The target is an HTH domain protein from Halobacteria.

Target sequence: MQPFTLTRVLCRTDLMRGQITLLKILYERDEPFNRTELAAKLRGEIHQNPERSLTGVLGAFGKRINETEEVPGNPGISAFIKRERIDGETHYILRSEAQKAVENVPVLMERFDEPWQSLLESGTRIEAVDLVPRVDEQSILSDS

Starting binder sequence: MSREELKEEARRLIERLEEFGGYFDILIEYLISFAENPNYGLADALWFARQYEKVYRSISPELREAAREVLEEVAELLERIKRRLAEEELRR

In silico complex, binder last:
């Protein structure tokens, strides 16, 4: 799927803390995450159950993708995140198109550069009005 | 039915649910958790059952009918998982 279409997914509505955290974790690593590692990095809250937090975030993100008008079909999280089975365990890695889509959203990239404490504090969501993509990357590629 | 047999059924249902895309990502992820989390217990299965009910209520009647067979099989698998894990809790 084209990075521009995935950028539309990211900018359509408010990004919630869980979605921002998921994207940061997957963006910063070049290797697939197994489920236990990914769940641990997302931090569970009330039940202290990281698996439930991971499952909820992935499910909500899949719904967000399918509800985006420009996205054809119902791909779910597979539009952004590749599931790989390695030694009988499911692993997650951000697709290269999704990496580019994240890089097209400056406010999100700025949030990724903040310390984890800032991400974990109240008020961490990004409102849709602030989710403004860079100018068309195809027309702006002027660097040598 | 053994734990391993239940896990293989979960993997089969994951593949069938993927045909419906992101509408069932929640169910897919919970099935993966059962199949792959070595610390999966009865509390996790009860939580999964609550999420199944939420998903079932939230989808359109048209999607619910289109997916009726696979959703019924997920519900049946959930009951078997809960029963198996309850038995394991009593033996510990």

All structures and binding effects described here are computed predictions, not measurements.

Predicted affinity for the target after I26N/E29W is sharply reduced. In the starting binder's second helix, I26 rests against target G59, while E29 forms salt bridges with target R35 and R83 and a hydrogen bond with Y92. The mutant cannot be placed reliably on the target. Trading a carboxylate between arginines for a bulky, neutral indole is a plausible cause, though I26N may contribute. The starting design remains the incumbent.

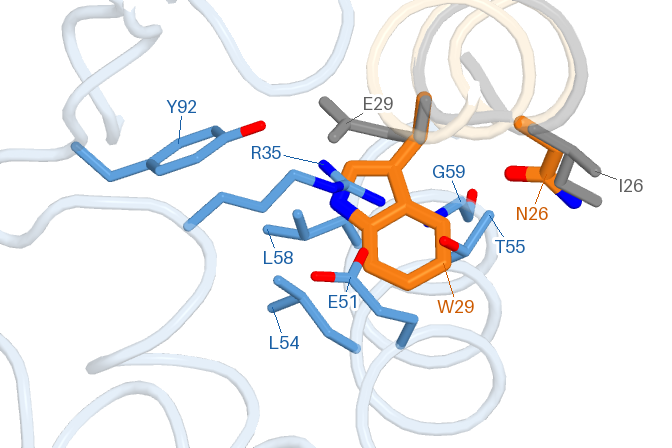
I26N/E29W is overlaid on the earlier pose near target R35, T55, G59 and Y92, with old side chains gray, new ones orange and target residues blue. Dashes in these pictures mark polar contacts in a single prediction; some don't hold up in repeat predictions, and the text doesn't count them.

Mutant E29R/I32W has far lower predicted affinity than the incumbent. Binder I32, also in helix 2, normally lies against target R35 and T90. Again no dependable pose emerges. Arginine at 29 would bring positive charge toward the target's arginines, and tryptophan could crowd the adjoining surface, but their effects cannot be separated.

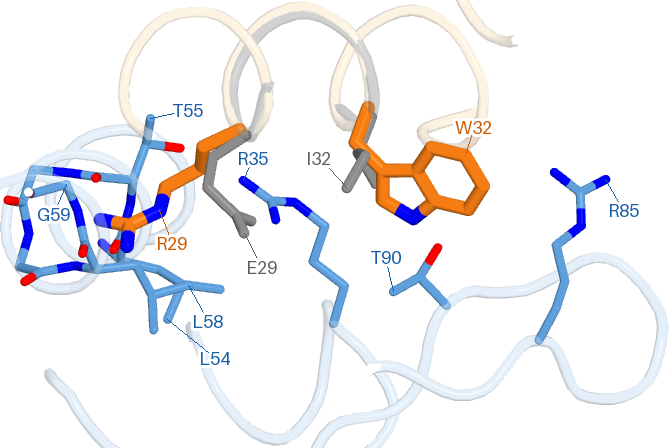
E29R/I32W is overlaid on the earlier pose beside target R35, T55, L58, R85 and T90.

For the binder carrying L63Q, predicted association is favored over the incumbent. Position 63 lies in helix 4, where neither leucine nor glutamine keeps contact with the target. Elsewhere, binder D25 gains packing against target G76, and binder E18 loses its salt bridge to target R83. These shifts do not clearly explain the gain. L63Q is carried forward.

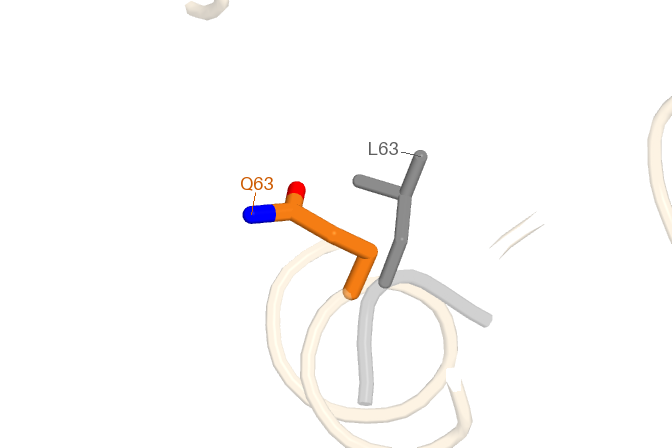
L63Q is shown with no target residue near enough to draw.

Modelled affinity after I26G/Y30S is improved. These helix 2 positions previously pressed against G59 and T55 on a target helix, which the smaller replacements only graze. Meanwhile binder E18 regains its salt bridge to target R83, binder Y23 adds a hydrogen bond to target N74, and binder D25 gains packing against target I77. Removing bulk may let neighboring groups settle more closely. Both mutations join the incumbent.

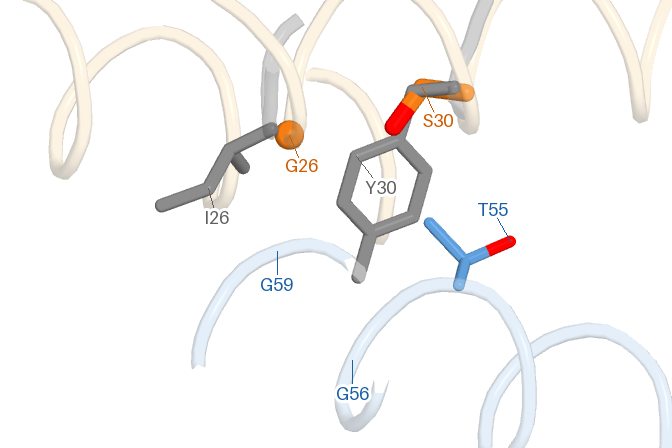
I26G/Y30S is shown opposite target T55, G56 and G59.

Mutant D25S/I28L has lower predicted affinity than the incumbent. In helix 2, D25 hydrogen-bonds to the backbone of target I77 and pairs with target R83, whereas serine only skims the nearby surface. Binder L28 packs against R83 more fully than isoleucine does, and binder E36 gains a salt bridge to target R85, but binder E18 loses its bridges to both arginines. The lost polar interactions probably outweigh the additions, and neither mutation is kept.

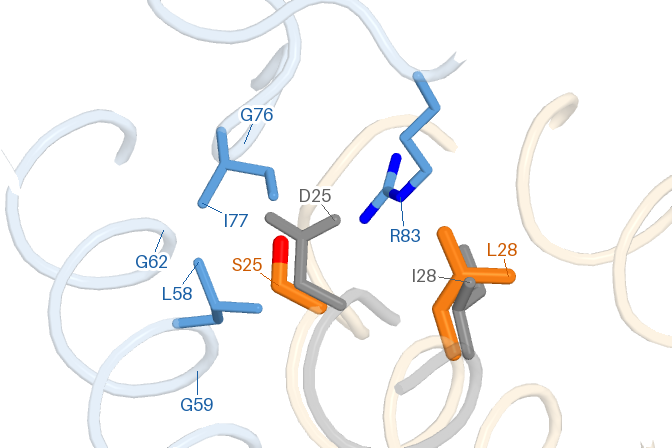
D25S/I28L is shown with target L58, G59, G62, G76, I77 and R83.

With F20H/I32V/A43S, computed association is on par with the incumbent. Position 20 in helix 1 has no lasting target contact either way. Valine at 32 preserves the packing against target R35 and T90, suggesting that a smaller branched side chain suffices. In helix 3, S43 hydrogen-bonds to target R52, which alanine hardly reaches. The new bonds bring no net benefit in this combination, so the incumbent stays.

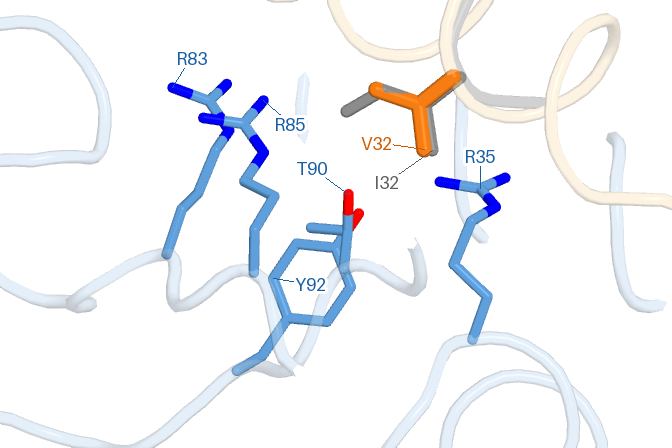
I32V is shown among target R35, R83, R85, T90 and Y92.

Predicted affinity after Y23T/D25I/W47Q is greatly reduced. Threonine in the binder loop loses tyrosine's hydrogen bond to target N74. Isoleucine at 25 still touches target I77 but has no carboxylate for that residue's backbone or for R83. In helix 3, glutamine gives up tryptophan's packing against target R52 and T55, and binder D44 loses its salt bridge to R52. With several patches disrupted together, no single mutation can take the blame.

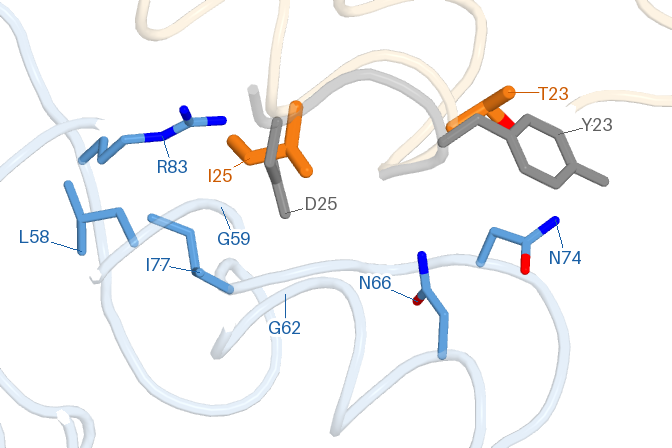
Y23T and D25I are shown near target N66, N74, I77 and R83.

Mutant W47M has lower modelled affinity than the incumbent. Methionine still lies along target R52 but no longer packs against T55. The hydrogen bond from binder S33 to target E51 also disappears, as does the bridge from binder E18 to target R83. This single mutation suggests that a broad aromatic ring covers the target helix better than a narrow, flexible chain.

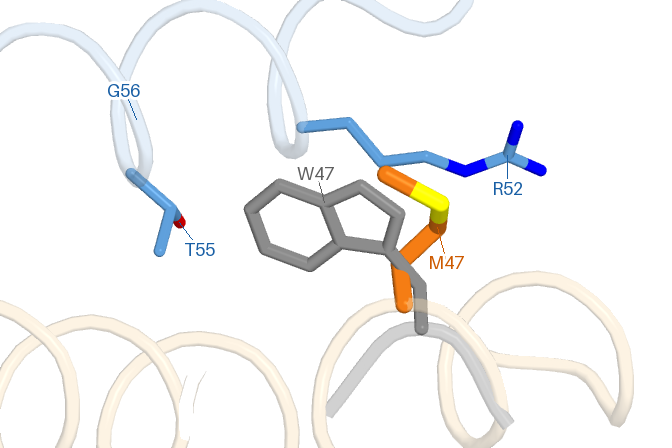
W47M is shown beside target R52, T55 and G56.

For the binder carrying G22S/S30Q/N37Y, predicted association is strongly disfavored relative to the incumbent. Loop residue G22 uses its backbone to hydrogen-bond with target N66 and N74; serine engages target P75 instead, and binder Y23 loses its bond to N74. Binder Q30 packs against target T55 while binder E29 loses that contact. Position 37, in another loop, stays against target E51. Glycine may permit a loop shape that serine resists, although added bulk at 30 could also matter.

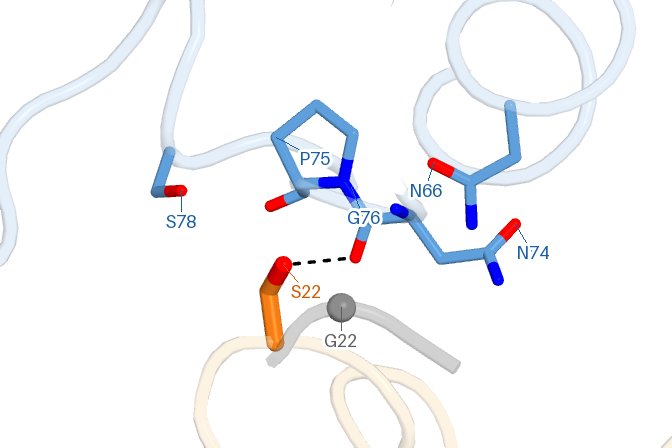
G22S is shown with target N66, N74, P75, G76 and S78.

Computed affinity after G22L/I28V/S30R is sharply reduced. Leucine at 22 rests on target P75 and S78 without glycine's backbone bonds, and binder Y23 loses its hold on target N74. Binder V28, like isoleucine, only brushes target R83, while binder R30 lies against target T55. As in the previous mutant, positions 22 and 30 grow together, and the new packing apparently cannot make up for the lost hydrogen bonds.

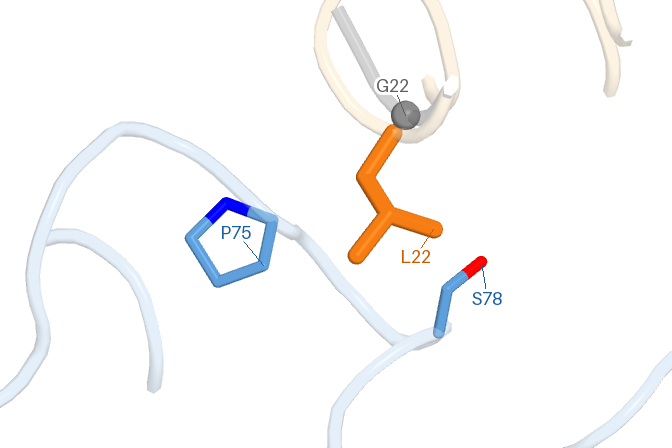
G22L is shown near target P75 and S78, with the old binder overlaid on the new pose.

Mutant E29R/E36L/A43G has far lower predicted affinity than the incumbent. No reliable bound arrangement is found, so interpretation rests on the old contacts. E29R reverses the charge facing target R35 and R83. E36L removes a helix 2 carboxylate that hydrogen-bonds to the side chain and backbone of T90 on a target strand. Binder A43 scarcely meets target R52, though glycine there could loosen helix 3.

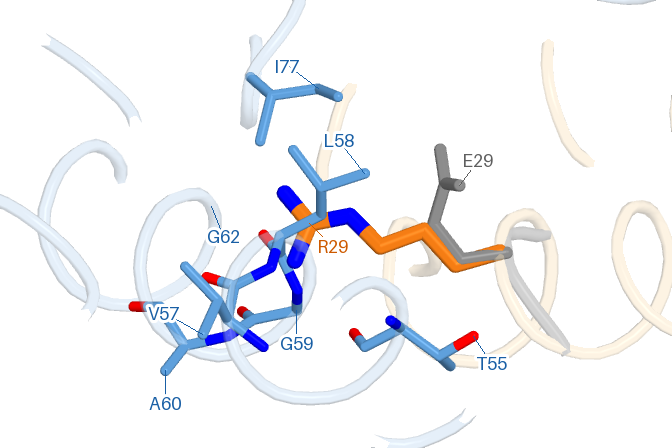
E29R is overlaid on the earlier pose near target T55, L58, G59 and I77.

With I14K/E18V/E36K, modelled association is heavily disfavored relative to the incumbent. In helix 1, I14 sits at the edge of target R85 and E18 pairs with target R83 and R85; binder E36 holds target T90. The mutant has no trustworthy pose. All its mutations make the binder more positive, which probably suits these arginine-bearing strands poorly.

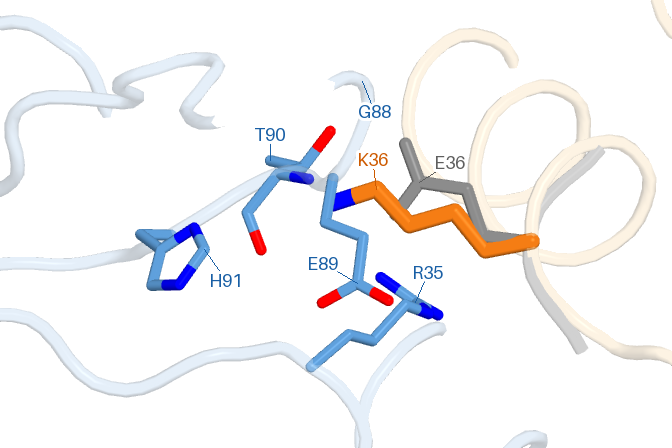
E36K is overlaid on the earlier pose beside target R35, E89 and T90.

Predicted affinity after Y23P is essentially unchanged. Proline gives up tyrosine's packing and hydrogen bond with target N74, making only glancing contact there and at N66. Binder G22 also loses its bond to N66. These interactions therefore appear dispensable, or else proline's restriction of the loop offsets their loss. The incumbent is retained.

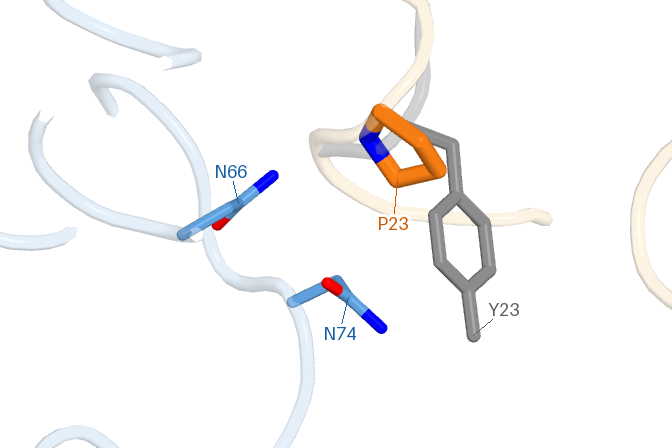
Y23P is shown next to target N66 and N74.

Mutant Y23N/A43Y has lower computed affinity than the incumbent. Asparagine hydrogen-bonds to target N66 instead of N74 and packs against both. Tyrosine at 43, despite its size, remains marginal to target R52. Nearby, binder W47 gains a bond to the R52 backbone but loses its packing on target T55. That loss echoes W47M and may contribute, though neither mutation is tested alone.

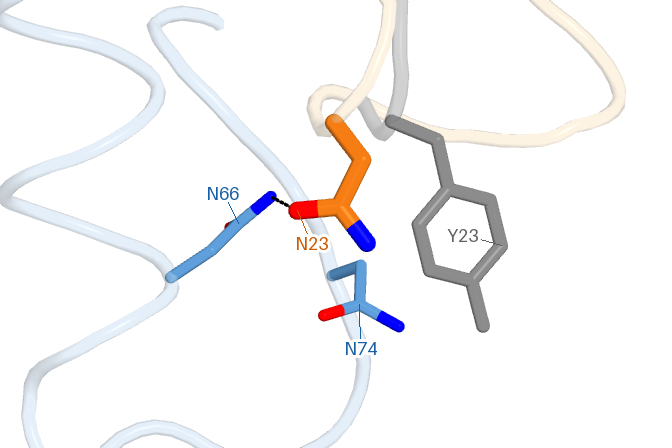
Y23N is shown facing target N66 and N74.

For the binder carrying Y23G/W47Y/K54D, predicted association is favored over the incumbent. Tyrosine at 47 keeps aromatic packing against target R52 and T55 and adds a hydrogen bond to the R52 backbone. Glycine at 23 only brushes target N66 and N74. Position 54 in helix 3 has no persistent target contact before or after, although nearby binder S58 now meets target K63. The bridge from binder E18 to target R83 and the bond from binder G22 to target N66 are lost. Tyrosine's fit and a more negative binder could both help, but the credit belongs to the set, which becomes the incumbent.

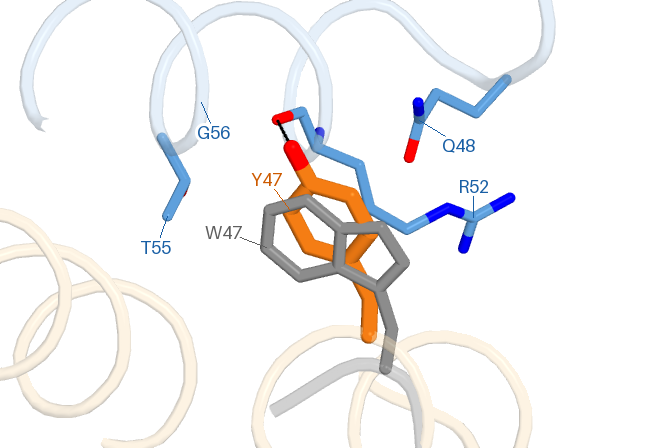
W47Y is shown with target Q48, R52, T55 and G56.

Modelled affinity after E29M is greatly reduced. Methionine packs widely, against target T55, L58, I77, R83 and Y92, but cannot reproduce glutamate's salt bridges or its hydrogen bond to Y92. Neighbors rearrange too: binder D25 loses its bridge to target R83, binder E18 switches from target R85 to R83, and binder I32 leaves target R35. This single mutation suggests that the site needs a carboxylate and that filling the space is not enough.

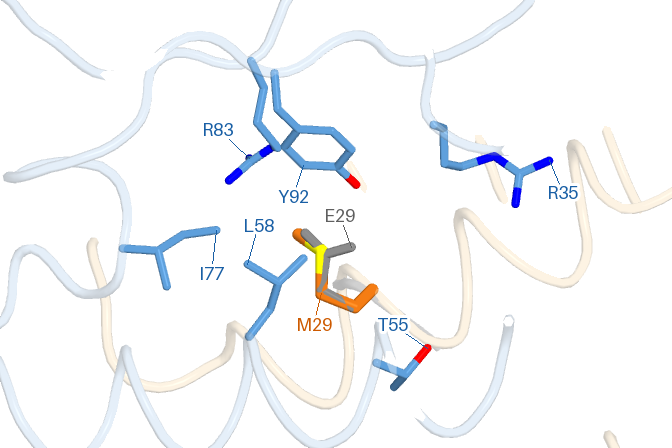
E29M is shown among target R35, T55, L58, I77, R83 and Y92.

The best design overall carries Y23G/I26G/Y30S/W47Y/K54D/L63Q. It is predicted to bind far better than the starting design, with a confidently modelled interface.

Final binder sequence: MSREELKEEARRLIERLEEFGGGFDGLIESLISFAENPNYGLADALYFARQYEDVYRSISPEQREAAREVLEEVAELLERIKRRLAEEELRR

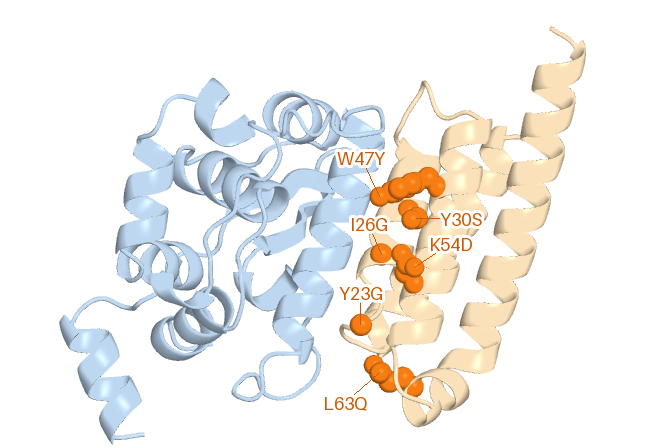
The final complex shows the target in pale blue and the binder in pale orange, with side chains that differ from the start as orange spheres.

Against this target, the predictions favor an acidic helix 2. The clearest requirement is glutamate at binder position 29, engaging target R35, R83 and Y92. Binder D25, facing target I77 and R83, and binder E36, facing target T90, also appear worth keeping, although they are only mutated alongside other positions. Binder E18 and D44 extend the charge pairing to target R85 and R52, respectively.

Around that core, the predictions favor an aromatic residue at binder position 47 that covers both target R52 and T55, small residues at 26 and 30 taken together, and glycine at 22 for backbone pairing with target N74. A modest branched side chain suits binder position 32, while 23 can do without its ring. They disfavor neutralizing or reversing the acidic positions, enlarging 22 and 30 together, and exchanging well-placed polar bonds for hydrophobic contact alone.